A glutamate sits on a strand of lachrymatory-factor synthase, its negative charge sharing a surface with other acids, small hydrophobic side chains and a few basic residues. What should a nanobody offer such a target? Every structure and binding outcome here comes from computed predictions of the interface, with no experiment behind it.

Target sequence: MEQWEGKASAKLPTTKADEAWSLLSSFCSLHLWLPGLVETCRKIAGAEGQPGCVRYCASPPGDDGKPVIWAYEELLAFDPARRCFEYEVADNNIGLKRYVATFKVLLPPSNGEGGCQLEWSFHCDPVSGWTEDSLAAFLQTGIDAMAKKVEEAPKVPLYMI

Starting nanobody: DVQLQESGGGLVQAGGSLRLSCAASGSVTFNKFAGWWRQAPGKEREFVARISEDGKIQLADSVKGRFTISIDSAENTLALQMNRLKPEDTAVYYCFALDGGPYWGQGTQVTVSS

Backbone model:
Amino acid sequence: MEQWEGKASAKLPTTKADEAWSLLSSFCSLHLWLPGLVETCRKIAGAEGQPGCVRYCASPPGDDGKPVIWAYEELLAFDPARRCFEYEVADNNIGLKRYVATFKVLLPPSNGEGGCQLEWSFHCDPVSGWTEDSLAAFLQTGIDAMAKKVEEAPKVPLYMI
Amino acid sequence: DVQLQESGGGLVQAGGSLRLSCAASGSVTFNKFAGWWRQAPGKEREFVARISEDGKIQLADSVKGRFTISIDSAENTLALQMNRLKPEDTAVYYCFALDGGPYWGQGTQVTVSS
Repeated sequence: MEQWEGKASAKLPTTKADEAWSLLSSFCSLHLWLPGLVETCRKIAGAEGQPGCVRYCASPPGDDGKPVIWAYEELLAFDPARRCFEYEVADNNIGLKRYVATFKVLLPPSNGEGGCQLEWSFHCDPVSGWTEDSLAAFLQTGIDAMAKKVEEAPKVPLYMI
Repeated sequence: DVQLQESGGGLVQAGGSLRLSCAASGSVTFNKFAGWWRQAPGKEREFVARISEDGKIQLADSVKGRFTISIDSAENTLALQMNRLKPEDTAVYYCFALDGGPYWGQGTQVTVSS
């Protein structure tokens, strides 16, 4: 069965790459950067920044009081020098199978002053009830919200964190 | 309620072997995501080995070539074969599974003497 692929990207006009990485590389803090989409993010196993770290992510509750979407995700690789990490969905309620994602913070695509670019990509088996395009659009919605939240965050020098 | 139960821990001399087993009860299975973490005194719980739904195995670097993880679906058990044990392998070993939510065992002590 041929896998789906998708990629989403967003620009951060003023937040520098190292600053964005310092905020977004905290694997178990995703809820801080996706309010309204991810209500809960908790460490379940392992240690931050180490392969084998497992996080739980859940959306806000639906009408029955339960999360509409939830997933347990395992960190596979963590590369601070390249500002990149890779993770896999270990369990979830939307039918994701063999879902592997990569998150990167990149230097700006041109010689622009300040700023950086976020990139979020995946591959997975086809998902019942979705299309390749609708799943990619869902990720794009998430990365756009994340970029906005990071740009709104107070700027503190990294050495003071 | 305890839904995962470890067994097979104990005291062993360096260079020896132990086989840990974890039995699942109720509706819990090891078919989605299952593995072993361990915790030495004064340290954080660290990853040892896991097997994912597609059968892919990942081992911590410190145990590669010495430990083997497997599932017996008929017995609904998860196993960790530990060979060439070293004193630094001394820890409480925890069985872990994801099957609609996280399940942890109570832990089994492994002590490796020199």

Numbering runs sequentially along each chain, without an antibody scheme. At the start, binder Arg50 and Phe33 meet that glutamate, target Glu74, while the binder's CDR3 loop lies against target Ile44 and Tyr72.

## Valine at 33

Is p.Phe33Val worth pursuing? No, it is predicted to bind far worse. In CDR1, Phe33 rests against target Val54, Glu74 and Ala90, whereas the mutant cannot be placed reliably on the target. Valine is hydrophobic too, but probably too short to fill the ring's space.

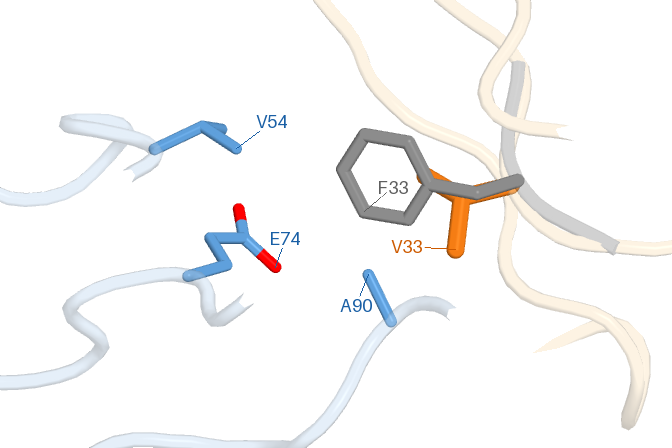
The p.Phe33Val mutant is overlaid on the earlier pose, with the old side chain gray, the new one orange, and target Val54, Glu74 and Ala90 blue. Dashes in these pictures mark polar contacts in a single prediction; some don't hold up in repeat predictions, and the text doesn't count them.

## Lysine at 50, proline at 100

Good or bad for binding: p.Arg50Lys + p.Gly100Pro? Very bad, by prediction. Arg50 in CDR2 forms salt bridges with target Glu74 and Glu88, and the backbone of Gly100 in CDR3 hydrogen-bonds to target Asp91. The mutant has no convincing binding position. Lysine's shorter reach or proline's rigidity could be responsible, or both.

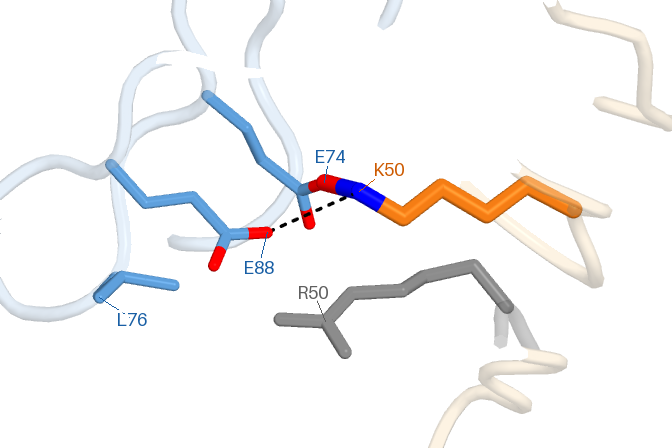
The p.Arg50Lys mutation appears with target Glu74, Leu76 and Glu88.

## Glycine at 102

Does p.Pro102Gly improve, impair or maintain binding? It is expected to impair it severely. Pro102 in CDR3 lies against target Ile44 and Tyr72, and with glycine no dependable complex emerges. Removing the ring plausibly costs both hydrophobic contact and loop stiffness.

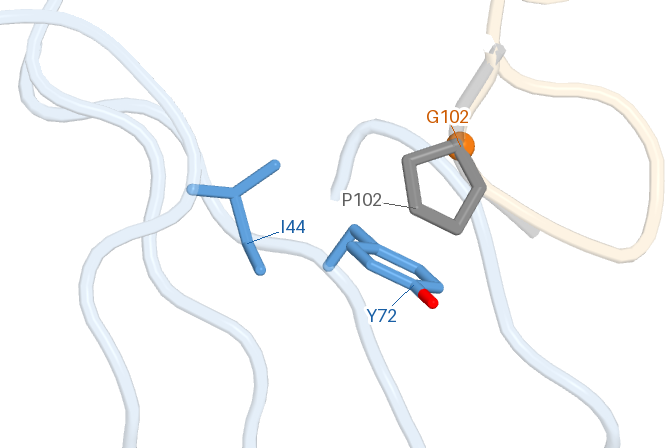
The p.Pro102Gly mutant is overlaid on the earlier pose beside target Ile44 and Tyr72.

## Methionine at 50

Would the binder hold on more firmly with p.Arg50Met? No, far less firmly in the model. Methionine is long but neutral, so it cannot replace arginine's salt bridges to target Glu74 and Glu88. The mutant's placement is uncertain, which suggests that length alone is insufficient.

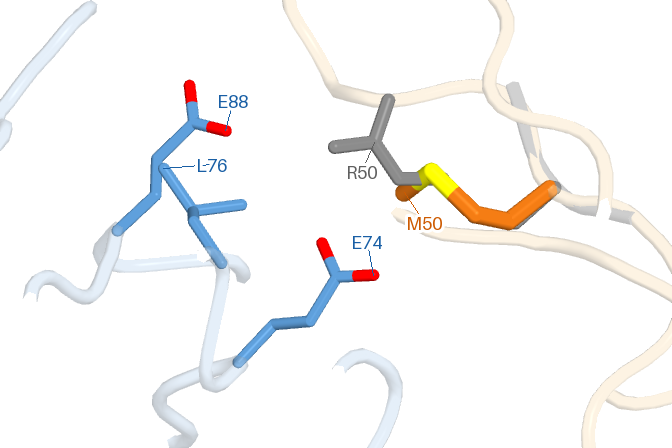
The p.Arg50Met mutant is overlaid on the earlier pose near target Glu74, Leu76 and Glu88.

## Tyrosine at 33

Is p.Phe33Tyr worth taking further? Yes, its predicted binding is far better. The ring still meets target Glu74 and Ala90, gives up Val54, and adds a hydrogen bond to Glu74. Elsewhere, binder Asp54 no longer sits close to the like charge of target Glu88. A ring with a hydroxyl seems well suited to this partly acidic patch, and the mutant becomes the best design so far.

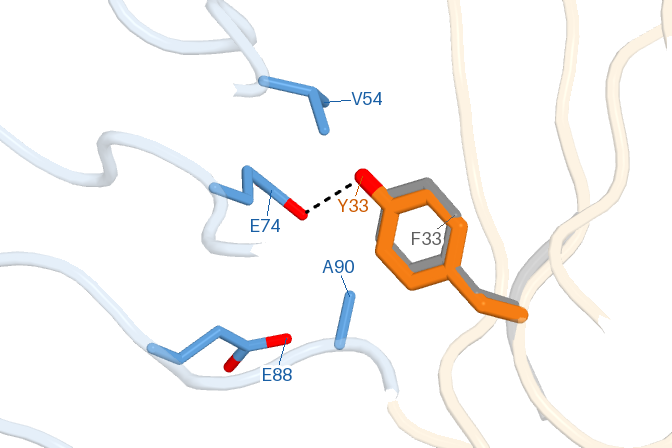
The p.Phe33Tyr mutation appears with target Val54, Glu74, Glu88 and Ala90.

## Arginine at 100

Is p.Gly100Arg good or bad for binding? Bad, by a wide computed margin. The backbone hydrogen bond to target Asp91 survives, and arginine gains no salt bridge. These contacts do not explain the loss, though the loop may need glycine's flexibility.

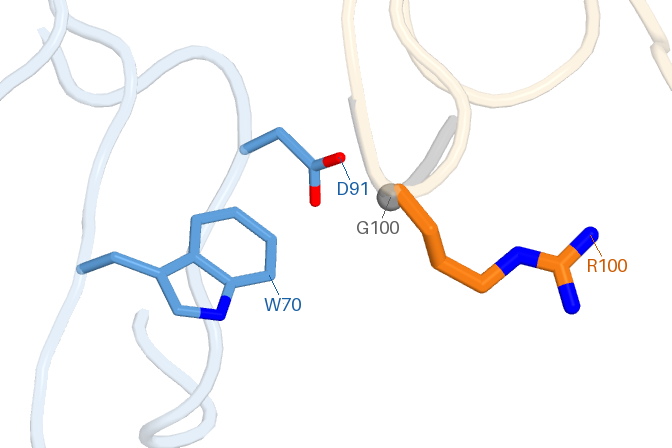
Target Trp70 and Asp91 are drawn beside p.Gly100Arg.

## Phenylalanine at 98, leucine at 102

Will p.Leu98Phe + p.Pro102Leu raise, lower or preserve affinity? It is predicted to lower it sharply. In CDR3, Leu98 touches target Tyr72 and Asp91, and Pro102 touches target Ile44 and Tyr72. The mutant finds no reliable fit. Larger side chains may crowd this patch, but neither mutation can be blamed alone.

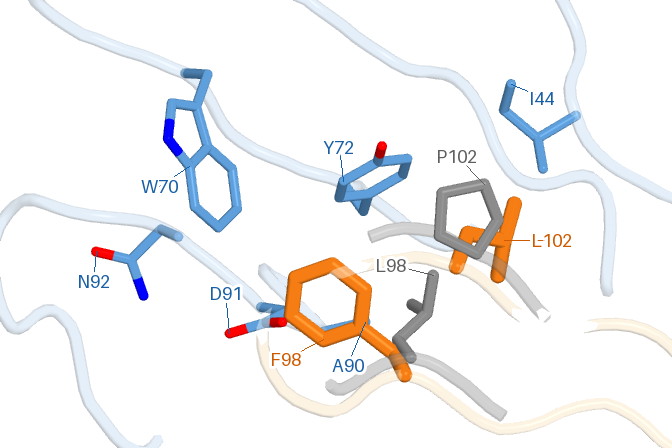
The p.Leu98Phe + p.Pro102Leu mutant is overlaid on the earlier pose near target Ile44, Tyr72 and Asp91.

## Tyrosine at 54

Would p.Asp54Tyr give a firmer hold? Yes, the modelled hold is firmer. Both side chains at this CDR2 position lean on target Arg98, but a ring probably offers arginine a broader surface. The gain comes even though binder Glu53 loses its salt bridge to target Lys97. Tyr54 joins Tyr33 in the best design so far.

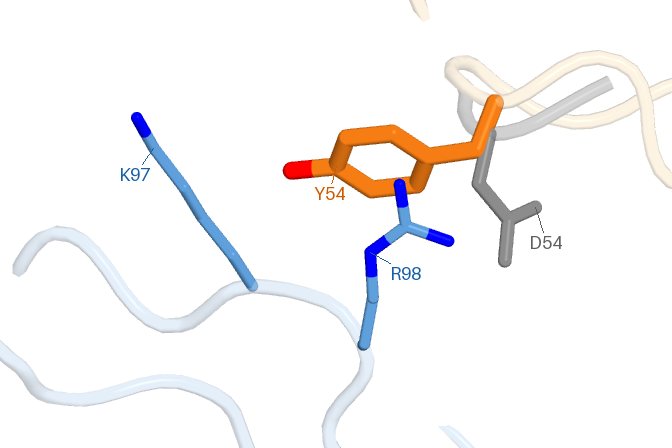
The p.Asp54Tyr mutation appears with target Lys97 and Arg98.

## Arginine at 58

Does p.Gln58Arg deserve pursuing? Yes, it is computed to bind better. Gln58 in CDR2 only grazes target Glu74 and Leu76. Arginine forms a salt bridge with the first, lies against the second and hydrogen-bonds to its backbone, while framework Glu44 gains contact with target Ala47. Added reach and positive charge likely help, and Arg58 is carried forward.

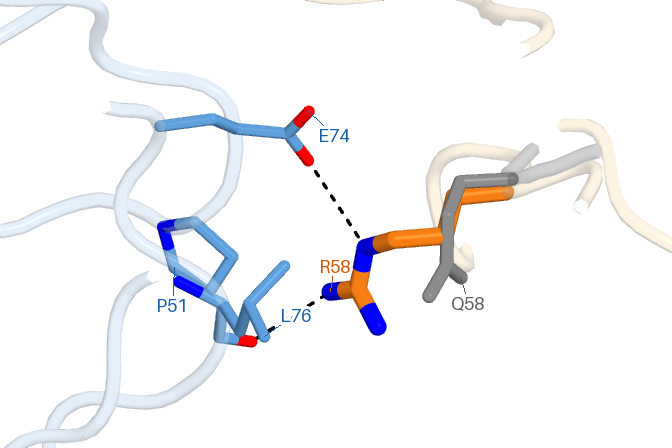
Target Pro51, Glu74 and Leu76 are drawn around p.Gln58Arg.

## Arginine at 53, glutamate at 56

Good or bad for binding: p.Glu53Arg + p.Lys56Glu? Good, the prediction says. Neither CDR2 residue has a steady partner beforehand. Now Arg53 pairs with target Asp91, which binder Lys32 releases, and Glu56 pairs with target Arg98, though it also nears the negative target Glu88. The charges seem better matched overall, and both mutations are kept, with their separate contributions unknown.

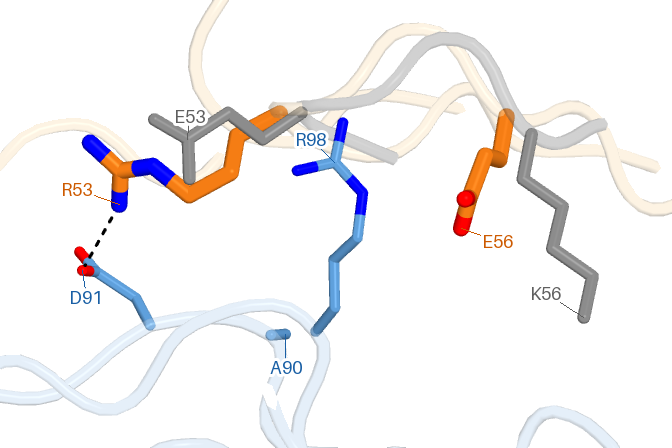
The p.Glu53Arg + p.Lys56Glu mutations appear with target Ala90, Asp91 and Arg98.

## Valine at 56

Should p.Glu56Val improve, impair or maintain binding? It is expected to roughly maintain it. Valine makes no lasting contact, so attraction to target Arg98 and repulsion from target Glu88 vanish together, perhaps cancelling out. The best design so far keeps Glu56.

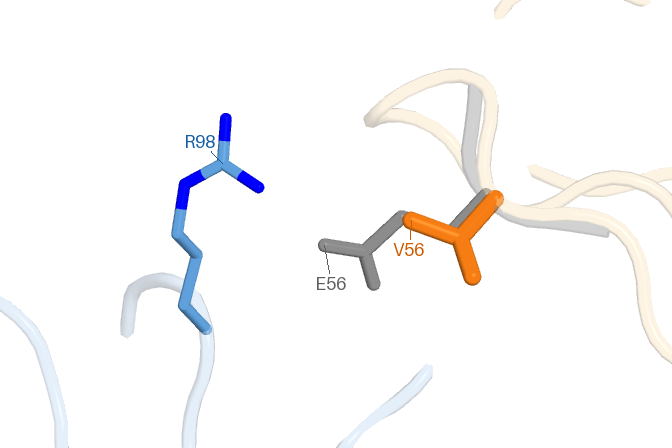
Target Arg98 is drawn beside p.Glu56Val.

## Serine at 101

With p.Gly101Ser, would the binder grip more firmly? No, about as firmly as before in the model. Either residue at this CDR3 position merely brushes target Tyr72, so the added hydroxyl apparently has little to do. Gly101 stays.

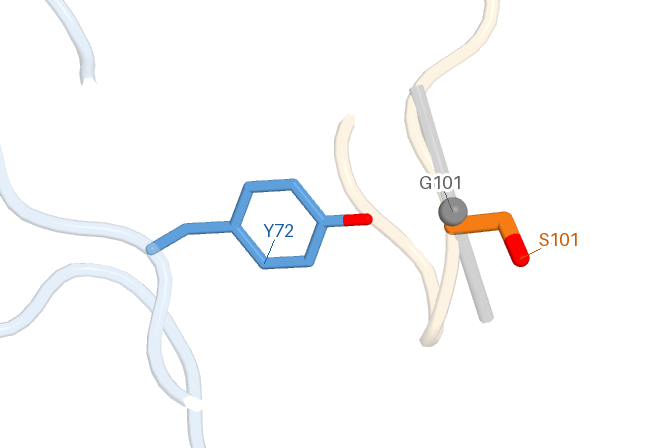
The p.Gly101Ser mutation appears with target Tyr72.

## Histidine at 50

Is p.Arg50His worth following up? No, its predicted binding is much worse. Histidine hydrogen-bonds to target Glu74, but the salt bridges to Glu74 and Glu88 are gone. Shorter and mostly uncharged, it seems unable to span both acids as arginine does.

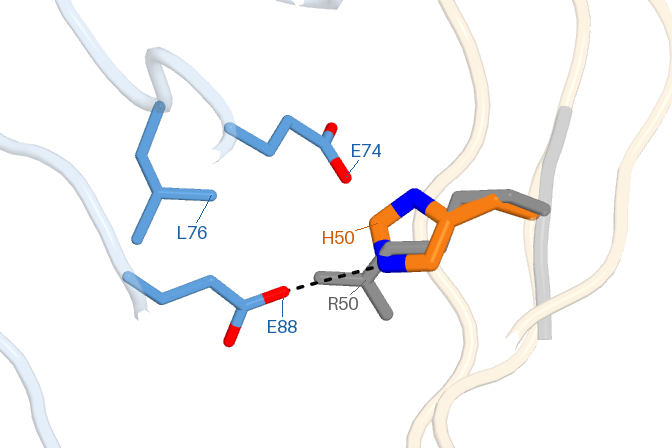
Target Glu74, Leu76 and Glu88 are drawn around p.Arg50His.

## Methionine at 96

Is p.Phe96Met good or bad for binding? Neither, as computed. Phe96 in CDR3 rests on target Ile44, while methionine only skims target Ala45. Framework Phe47 gains contact with target Pro51, which may compensate. Phe96 is retained.

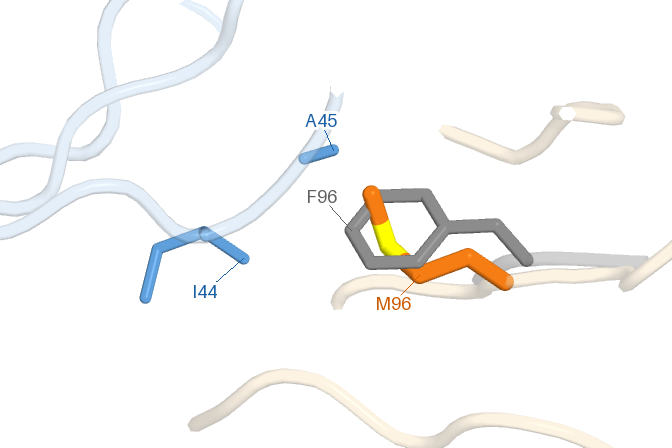
The p.Phe96Met mutation appears with target Ile44 and Ala45.

## Lysine at 33

Does p.Tyr33Lys strengthen, weaken or preserve binding? It is predicted to weaken it greatly. Lysine forms a salt bridge with target Glu74 but loses tyrosine's contact with target Ala90. Binder Trp37, Glu44 and Glu56 also lose links to target Gly52, Ala47 and Arg98 respectively, although binder Lys32 regains target Asp91. Together with the valine mutant, this suggests that the position needs a ring.

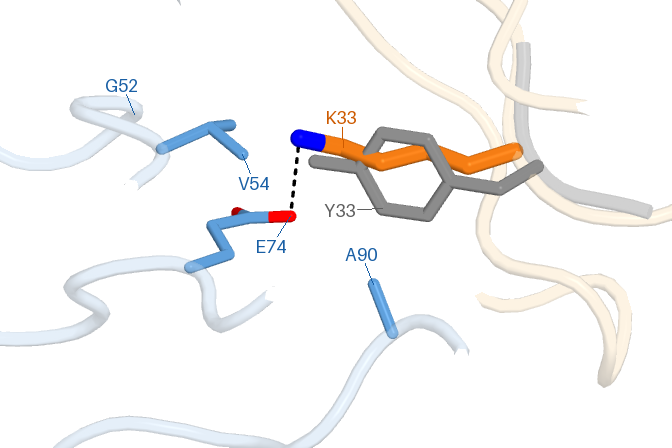
Target Gly52, Val54, Glu74 and Ala90 are drawn around p.Tyr33Lys.

## Phenylalanine at 54

Would p.Tyr54Phe tighten the hold? No, the modelled hold is about the same. In the best design so far, Tyr54 lies against target Lys97 and Arg98 and hydrogen-bonds to the latter's backbone. Phenylalanine keeps the packing without that bond, so the ring appears to matter more than the hydroxyl. Tyr54 stays.

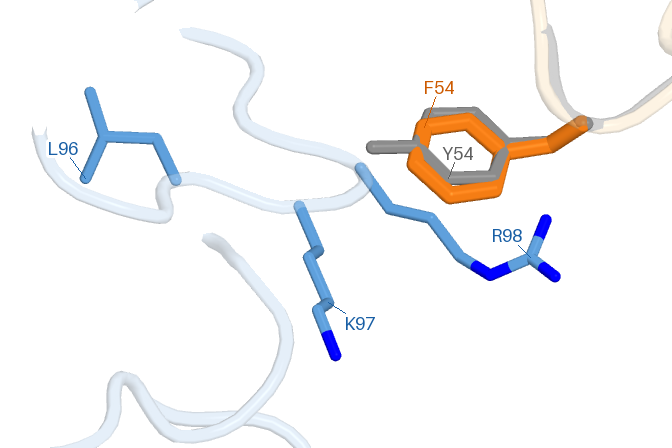
The p.Tyr54Phe mutation appears with target Leu96, Lys97 and Arg98.

## Glycine at 98

Is p.Leu98Gly worth pursuing? No, it is expected to bind far worse. Leu98 sits against target Tyr72, and without its side chain no trustworthy complex is found. Glycine probably leaves that ring uncovered and loosens CDR3.

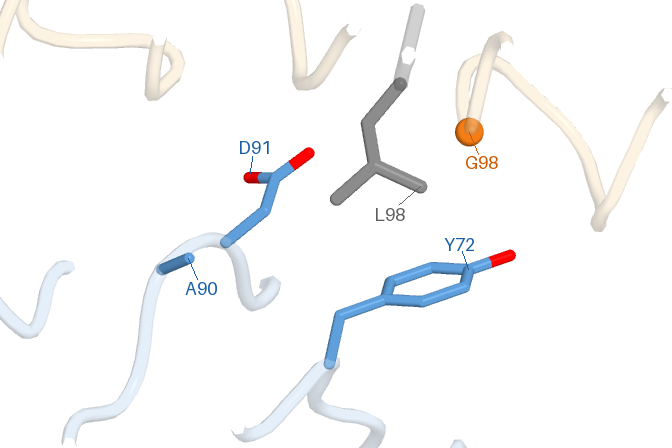
The p.Leu98Gly mutant is overlaid on the earlier pose beside target Tyr72, Ala90 and Asp91.

## What does this target want?

The best design overall carries p.Phe33Tyr + p.Glu53Arg + p.Asp54Tyr + p.Lys56Glu + p.Gln58Arg. It is predicted to bind far better than the start, with a confidently modelled interface.

Final sequence: DVQLQESGGGLVQAGGSLRLSCAASGSVTFNKYAGWWRQAPGKEREFVARISRYGEIRLADSVKGRFTISIDSAENTLALQMNRLKPEDTAVYYCFALDGGPYWGQGTQVTVSS

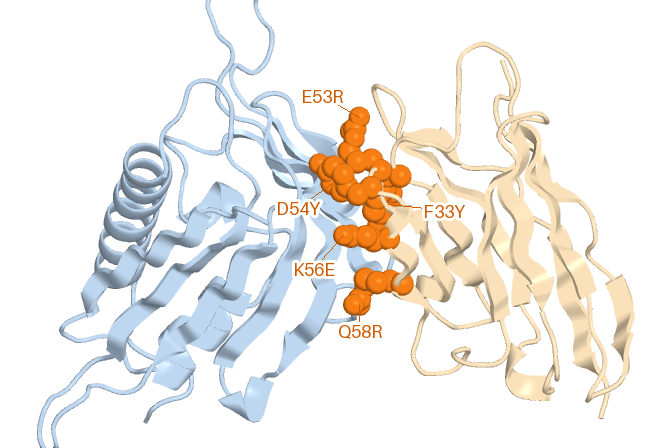
The whole final complex shows the target in pale blue and the binder in pale orange, with side chains that differ from the start as orange spheres.

The predictions favor surrounding target Glu74 with a tyrosine at binder position 33 and arginines at 50 and 58, with Arg50 also reaching target Glu88. They favor an aromatic ring at binder position 54, against target Lys97 and Arg98. Binder Arg53, facing target Asp91, is favored in combination with a change at 56, where glutamate and valine do about equally well.

On the hydrophobic side, they favor keeping binder Leu98 and Pro102 over the patch formed by target Tyr72 and Ile44, while framework Trp37 and Trp104, never varied here, cover target Ala45. The binder tolerates methionine at 96 and serine at 101. What the predictions discourage is replacing Arg50, removing the ring at 33 even for a salt bridge, trimming 98 or 102 to glycine or enlarging both together, and putting arginine in place of Gly100.